# Side-chain swaps in an antibody against Drosophila TMA16

The target is translation machinery-associated protein 16 homolog from Drosophila melanogaster: MTNLRKELEKCKHPNSRKTKALGKKARRQNNKHKVRLGHAIKSNITGEKLSWFLGQIDEGRTEPLRPQELEDLIELYFTRFDEELEQINLKQSIGKHRANQHAARKDVITMTLEKERNEFRTGGLELMNLCDPLKLKMLRDWDGSALSVQHLKLDLVSYNMLQRLKEQSKKKETSEQMET

The starting antibody Fv, numbered sequentially along each chain: VH: EVQLVETGGGVVQPGRSLRLSCAASGFTFSSYAMHWVRQAPGKGLEWYAVISYDGSNKYYARSVKGRFTISRDNSKNTLYLQMNSLRAEDTAVYYCAKDYDSEGMDVWGQGTTVTVSS VL: DVVMTQSPLSLSVTLGQPASISCRSSQSLVYSDGNTYLNWFQQRPGQSPRRLLYKVSNRDSGVPDRFSGSGSGTDFTLKISRVEADDVGVYYCMQGTHYPYTFGQGTKLEIK

A model of the two together, with the target as the first chain:
Amino acid sequence: MTNLRKELEKCKHPNSRKTKALGKKARRQNNKHKVRLGHAIKSNITGEKLSWFLGQIDEGRTEPLRPQELEDLIELYFTRFDEELEQINLKQSIGKHRANQHAARKDVITMTLEKERNEFRTGGLELMNLCDPLKLKMLRDWDGSALSVQHLKLDLVSYNMLQRLKEQSKKKETSEQMET
Amino acid sequence: EVQLVETGGGVVQPGRSLRLSCAASGFTFSSYAMHWVRQAPGKGLEWYAVISYDGSNKYYARSVKGRFTISRDNSKNTLYLQMNSLRAEDTAVYYCAKDYDSEGMDVWGQGTTVTVSS
Amino acid sequence: DVVMTQSPLSLSVTLGQPASISCRSSQSLVYSDGNTYLNWFQQRPGQSPRRLLYKVSNRDSGVPDRFSGSGSGTDFTLKISRVEADDVGVYYCMQGTHYPYTFGQGTKLEIK
């Protein structure tokens, strides 16, 4: 029973639609398939976020992300609403009779992004630290279910944490060069 | 009576330019977005460009971006399409159309024919 | 870009009989304001297009009530309850939810 359940969970891999890890094409694909904010249960919001990050990683990749790669993914995540915002701005500006009928949605997006950027620059975003190979494996083994999200041990990933990890990587590279 | 009349079509060689005009009457032109749509001979409709009521925002189909420019003069109730670097595949009837608050193109002109031929 | 697919592309109907045209979009046409910006146009031979319906089911002024629209999300239908001689022409669906606006391929309606 338990082994069969794990095998079925492994068959639901959100990573099968690999595109370029970073770039405009990945951003457009994510914007078109992103989950609506109106379904916000905390577990669902966290699950959708983790699924987004998992979807940016090559299906065959087993090595952890470098700190710069994770930082780049986080910055890409902040752009996930750019196409929707462009569409809202166009519709608001097109006809003179158009009221602020999209103001509530635009305000929610703006406030969400401001909160997330502030969290990233201070105490950290609640994510999995994909620079840790165990965390990457845990995310890949996750079945994509909102119910199972609570069993994932999340981290607080901040800008400062990533800068420290970059410095550690530079020191490690220098030591390896000296040994050779 | 709301009316749109396109002018400026004709026969031109590839690589040349044309400017289409759309004269509007019977409504407050400066309150509405305007569109350009084309129809190649024997083919379907293809949307190409929109300009906001005050001219401050524009959007183009990828196939014409950089070659075509939509503009308007609200004091003359006139919409324009500047077409540069014309190609044979630009041969079509060109329609202007009035938009009402993103509810689609409710009024269309009669069209003007552009033929790009060497 | 949103792909709009019409079916059938050609339709031959006996005068007085019903006609039905299907339109499917590659993405949902429900906008964040709750509206669905799906329109239908008629182009009679030698004429410019004329809007028939907007926002799925709203008829424009002067459009007979034998024209009706239905559907939601990605699947839409134009129905003509009793085809008349003046209905000959090409019918297009168009989406205005996403820029760029896109049309279906058109459905040619003929009388048998």

Every structure and binding outcome here is predicted, not measured.

## Proline in place of VH Asp101

VH Asp101, in CDR-H3, rests against target Arg98 and shares a backbone hydrogen bond with it. Is the proline mutant predicted to bind more strongly than the starting baseline?

No, more weakly. No reliable pose emerges, so the cause is unclear, though proline may restrict the loop unhelpfully in this setting.

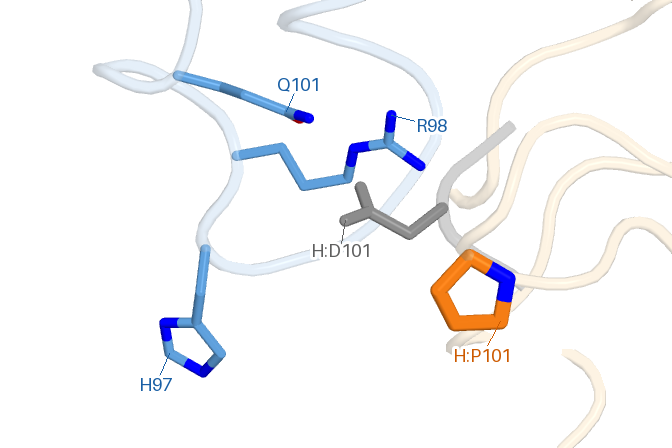
Proline (orange) in place of VH Asp101 (gray), with target His97, Arg98 and Gln101 (blue). In every panel, a dashed line is a polar contact in that particular model; the text follows the consensus of the predictions, so the two can differ.

## Aspartate in place of VH Ser31, threonine in place of VL Ser32, arginine in place of VL His98

VH Ser31, in CDR-H1, lies against target Lys96, their backbones hydrogen-bonded. VL Ser32 (CDR-L1) and His98 (CDR-L3) only graze target Arg105 and Gln87, respectively. Should this mutant be expected to gain binding?

Yes, it gains, and becomes the baseline. VH Asp31 adds a salt bridge to target Lys96, VL Arg98 settles against target Gln87, and VL Thr32 has no steady partner. Either new contact could help, but neither is isolated.

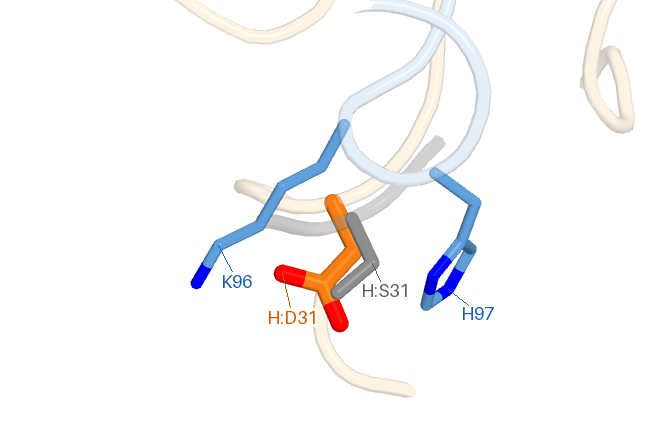
Aspartate in place of VH Ser31, with target Lys96 and His97.

## Tyrosine in place of VH Asp31, asparagine in place of VL Tyr31

VH Asp31 holds target Lys96 by backbone and charge, while VL Tyr31, in CDR-L1, leans on target Lys91. Do these swaps leave predicted binding better or worse?

Far worse, with no dependable pose. Added bulk in VH, the lost charge or the missing VL ring could each be responsible.

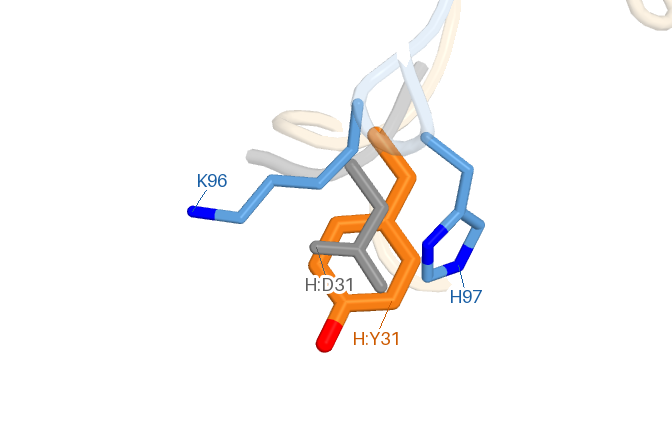
Tyrosine in place of VH Asp31, with target Lys96 and His97.

## Glutamate in place of VH Asp101, asparagine in place of VL Tyr99

VH Asp101 contacts target His97 and Arg98. VL Tyr99, in CDR-L3, covers target Leu90 and has a backbone hydrogen bond with Gln87. What would you expect these swaps to do to binding, if anything?

Probably weaken it: the mutant does worse and has no trustworthy pose. Removing a ring from a hydrophobic leucine is a plausible cost, though the swaps are not separated.

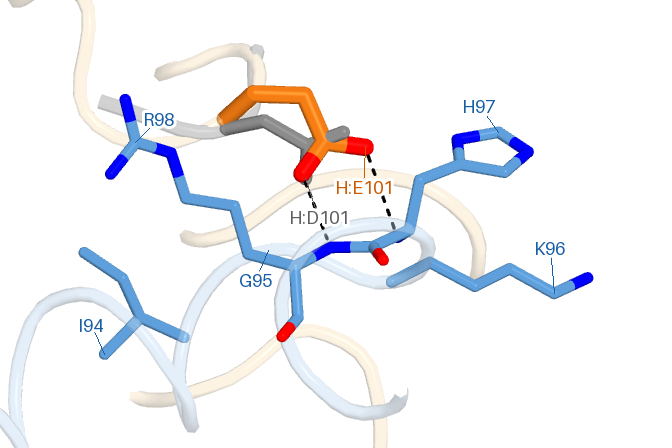
Glutamate in place of VH Asp101, with target Ile94 through Arg98.

## Serine in place of VH Asp31, glycine in place of VH Ala33

In CDR-H1, Asp31 forms the salt bridge to target Lys96, and Ala33 touches target Ile94. Compared with the baseline, has modelled binding improved?

Yes, it has, and both swaps carry forward. VH Ser31 loses the bridge but keeps the other contacts, and VH Gly33 bonds backbone to backbone with target Ile94. VH Asn57 and VL Tyr99 gain contact with target Ser93 and Lys91, respectively. Removing a methyl group may let the backbones approach.

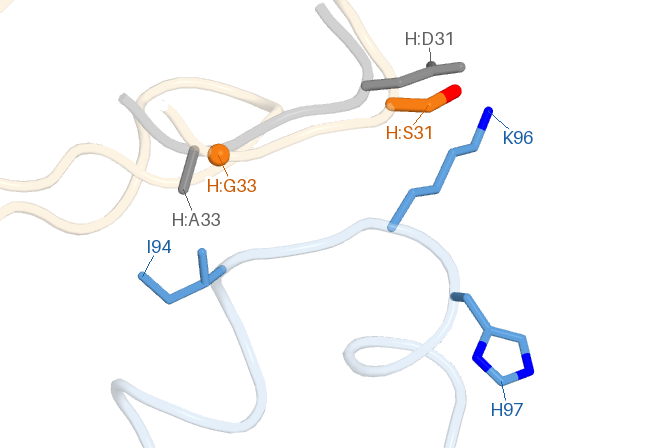
Serine and glycine in place of VH Asp31 and Ala33, with target Ile94, Lys96 and His97.

## Phenylalanine in place of VL Tyr31

VL Tyr31 lies against target Lys91, and this swap removes only its hydroxyl. Does predicted binding get worse or better?

Worse. The ring now touches target Gln87, Ile88, Lys91 and His102, but VH Asp101 and VL Tyr37 lose their hydrogen bonds to target Arg98. The new packing apparently fails to repay those losses.

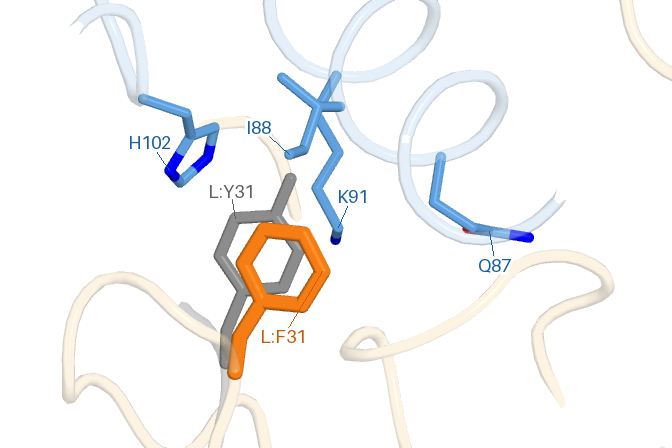
Phenylalanine in place of VL Tyr31, old binder overlaid on the new pose, with target Gln87, Ile88, Lys91 and His102.

## Leucine, proline and tyrosine in place of VH Tyr100, Asp101 and Glu103

Of these CDR-H3 residues, only Asp101 has a steady contact, its backbone hydrogen bond with target Arg98. Is this mutant predicted to be a stronger binder than the baseline?

No, about equivalent, so the baseline stays. VH Leu100 takes over that bond, VH Pro101 gains a backbone bond with target Gln101, and VH Tyr103 touches target Lys91, Arg98, Gln101 and His102. Lost VL contacts with target Lys91 and Arg98 may cancel the gains.

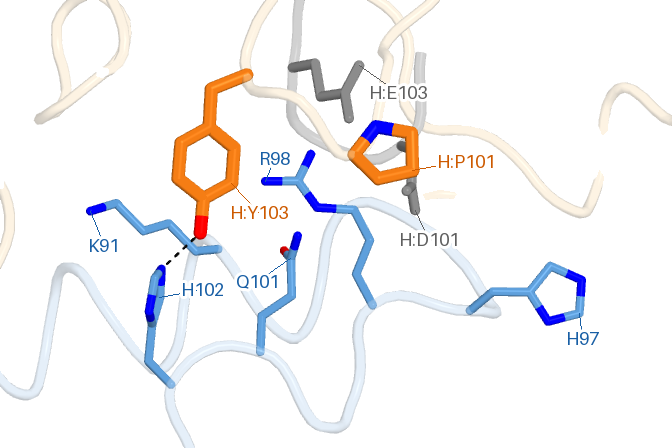
Tyrosine and proline in place of VH Glu103 and Asp101, with target Lys91, Arg98, Gln101 and His102.

## Tryptophan, lysine and aspartate in place of VL Tyr31, Tyr37 and Thr97

Both CDR-L1 tyrosines meet target Lys91, which Thr97 in CDR-L3 only brushes. VL Tyr37 also hydrogen-bonds to target Arg98. Should this count as a predicted gain of binding?

No, it probably loses binding. VL Trp31 spreads over target Glu84, Gln87, Ile88 and His102, and VL Asp97 makes a backbone bond with target Lys91, but VL Lys37 finds no steady partner. A positive charge may sit poorly beside the target's lysine and arginine.

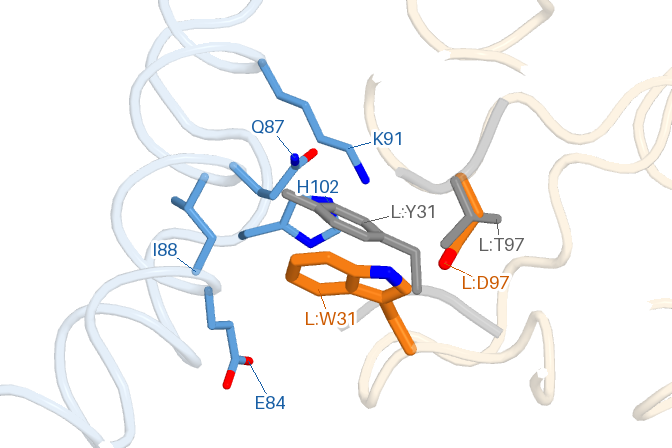
Tryptophan and aspartate in place of VL Tyr31 and Thr97, old binder overlaid, with target Glu84, Gln87, Ile88, Lys91 and His102.

## Leucine in place of VH Tyr100, glutamate in place of VH Asp101

VH Tyr100 has no lasting contact, and VH Asp101 makes the backbone bond with target Arg98. Does this pair leave computed binding better or worse?

Better, and this is the new baseline. VH Leu100 supplies the bond to target Arg98, while VH Glu101 rests on target His97. The smaller leucine and longer acid may together fit this basic loop more comfortably.

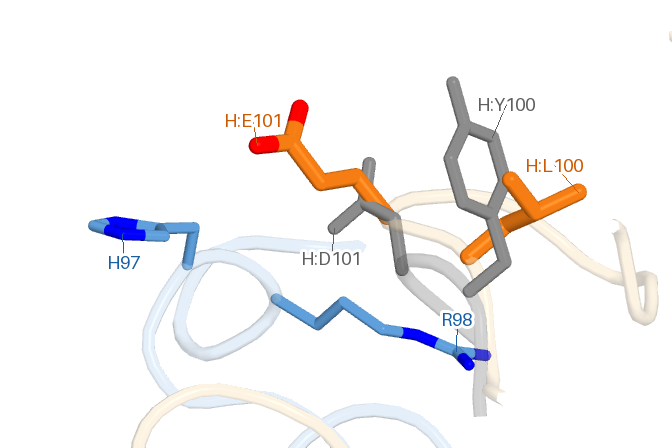
Glutamate and leucine in place of VH Asp101 and Tyr100, with target His97 and Arg98.

## Phenylalanine in place of VL Tyr31, glutamate in place of VL Lys55

VL Tyr31 now touches target His102, while Lys55, in CDR-L2, has no steady contact. What effect on binding would you expect, if any?

Probably none, and the baseline stands. VL Phe31 touches target Gln87, Ile88, Lys91 and His102, VL Glu55 stays unengaged, and VH Glu103 gains a salt bridge to target Lys91. No bond to target Arg98 is lost this time, which may explain why phenylalanine is tolerated.

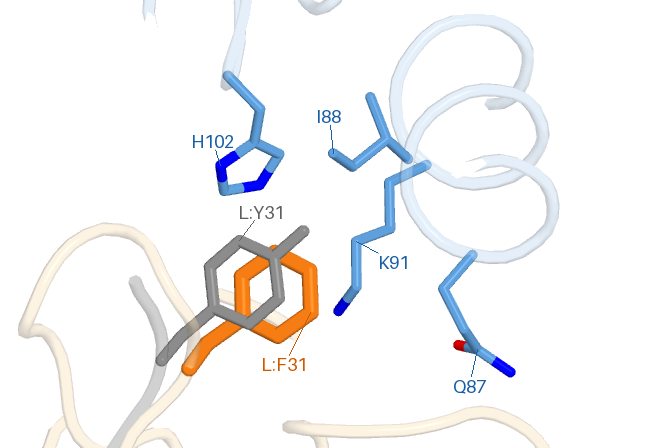
Phenylalanine in place of VL Tyr31, old binder overlaid, with target Gln87, Ile88, Lys91 and His102.

## Lysine in place of VH Tyr53, tryptophan in place of VL Tyr31

VH Tyr53, in CDR-H2, lies along target Ile94, Gly95 and Lys96, bonding backbone to backbone with the isoleucine. VL Tyr31 meets target His102. Has predicted binding improved over the baseline?

No, it has declined sharply. VH Lys53 shifts to target Ser93, VL Trp31 moves to target Glu84, Gln87 and Lys91, and VH Ser31 loses its backbone bond with target Lys96. The lost VH ring, the larger VL ring or both may displace the binder.

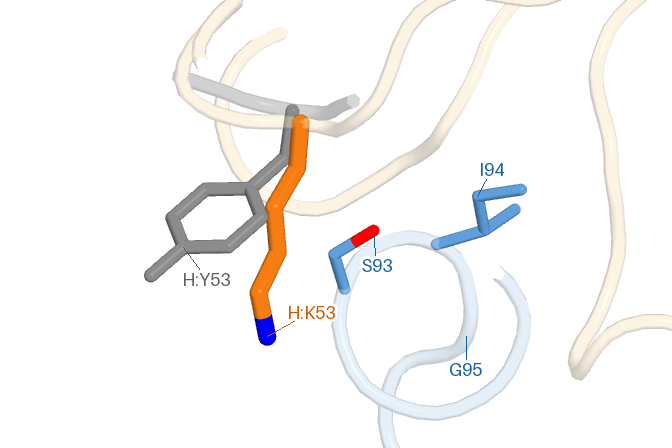
Lysine in place of VH Tyr53, old binder overlaid, with target Ser93, Ile94 and Gly95.

## Proline in place of VH Glu101, glycine in place of VH Ser102

VH Glu101 touches target His97, and its CDR-H3 neighbour Ser102 has no regular partner. Does modelled binding get worse or better?

Most likely neither, so neither swap is kept. VH Pro101 rests on target Arg98 and VH Gly102 stays free, apparently an even trade of contacts.

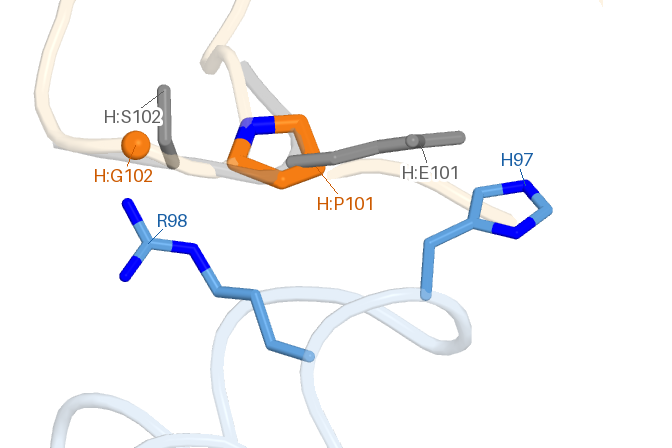
Proline and glycine in place of VH Glu101 and Ser102, old binder overlaid, with target His97 and Arg98.

## Proline and aspartate in place of VH Glu101 and Ser102, glutamate in place of VL Lys55

Of these three, only VH Glu101 steadily engages the target, at His97. Is this more acidic mutant predicted to bind more strongly?

No, about equally, and it is set aside. VH Pro101 contacts target Arg98 and Gln101, and VH Glu103 pairs with target Lys91. Neither new acid finds a stable partner, suggesting that unpaired negative charge adds little.

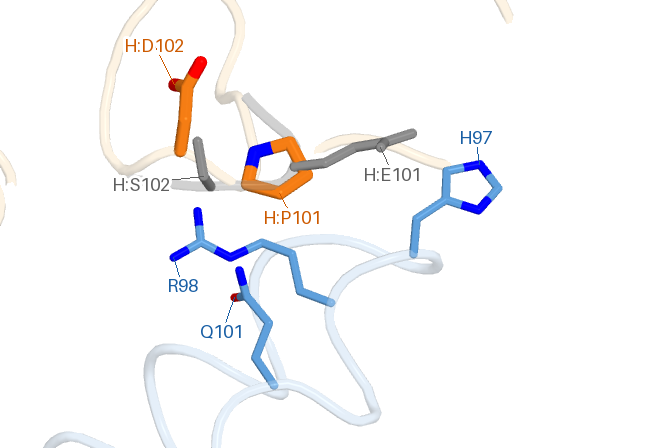
Proline and aspartate in place of VH Glu101 and Ser102, with target His97, Arg98 and Gln101.

## Lysine and tyrosine in place of VH Asn57 and Leu100, serine in place of VL Thr32

VH Asn57, in CDR-H2, hydrogen-bonds to target Ser93, VH Leu100 has its backbone bond with target Arg98, and VL Thr32 touches target Arg105. Should a gain of binding be expected?

No, predicted binding is about unchanged, and the baseline stays. VH Lys57 only skims target Asn89, Leu90 and Ser93, VH Tyr100 disengages, and VL Ser32 still meets target Arg105. New hydrogen bonds between VH Ser102 and target Lys91 may compensate.

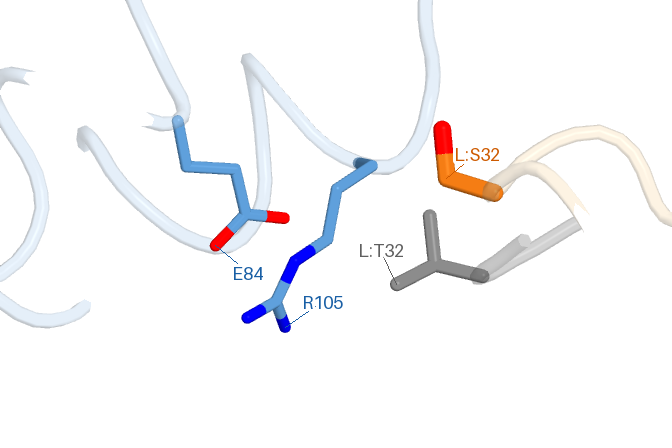
Serine in place of VL Thr32, with target Glu84 and Arg105.

## What this target wants from a binder

The best design carries VH Gly33, Leu100 and Glu101 with VL Thr32 and Arg98: VH: EVQLVETGGGVVQPGRSLRLSCAASGFTFSSYGMHWVRQAPGKGLEWYAVISYDGSNKYYARSVKGRFTISRDNSKNTLYLQMNSLRAEDTAVYYCAKDLESEGMDVWGQGTTVTVSS VL: DVVMTQSPLSLSVTLGQPASISCRSSQSLVYTDGNTYLNWFQQRPGQSPRRLLYKVSNRDSGVPDRFSGSGSGTDFTLKISRVEADDVGVYYCMQGTRYPYTFGQGTKLEIK

It is predicted to bind far better than the start, with moderate confidence in its interface.

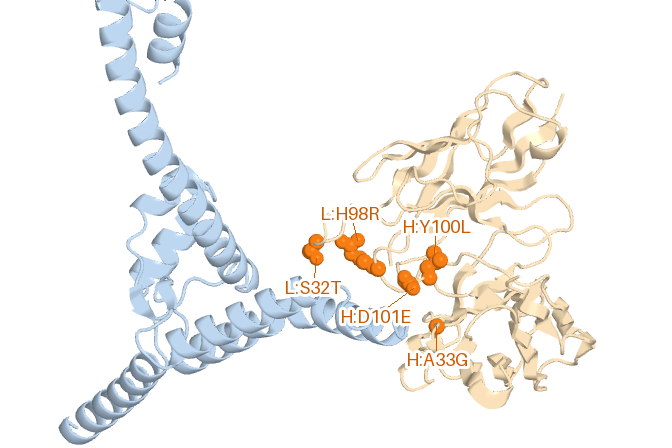
The final complex, with the target pale blue, the binder pale orange and side chains that differ from the start as orange spheres.

The predictions favor backbone hydrogen bonds where the target's helix runs into a loop: VH Gly33 and Tyr53 to target Ile94, VH Ser31 to target Lys96, and VH Leu100 to target Arg98. Small residues at VH 31 and 33, a ring at VH 53, and leucine with glutamate at VH 100 and 101 appear to suit this fit.

Around it, they favor acids at VH 99 and 103 to pair with target Arg98, hydrophobic VH Val50 against target Ile94, and tyrosines at VH 59 and VL 99 over target Leu90. Tyrosine is also the safest choice at VL 31, where no mutant with a replacement improves.

Bulk at VH 31, lysine at VH 53 or VL 37, and asparagine at VL 99 look best avoided, though each appears only alongside other swaps. Extra packing brings no predicted gain when it costs existing bonds to the target's loop.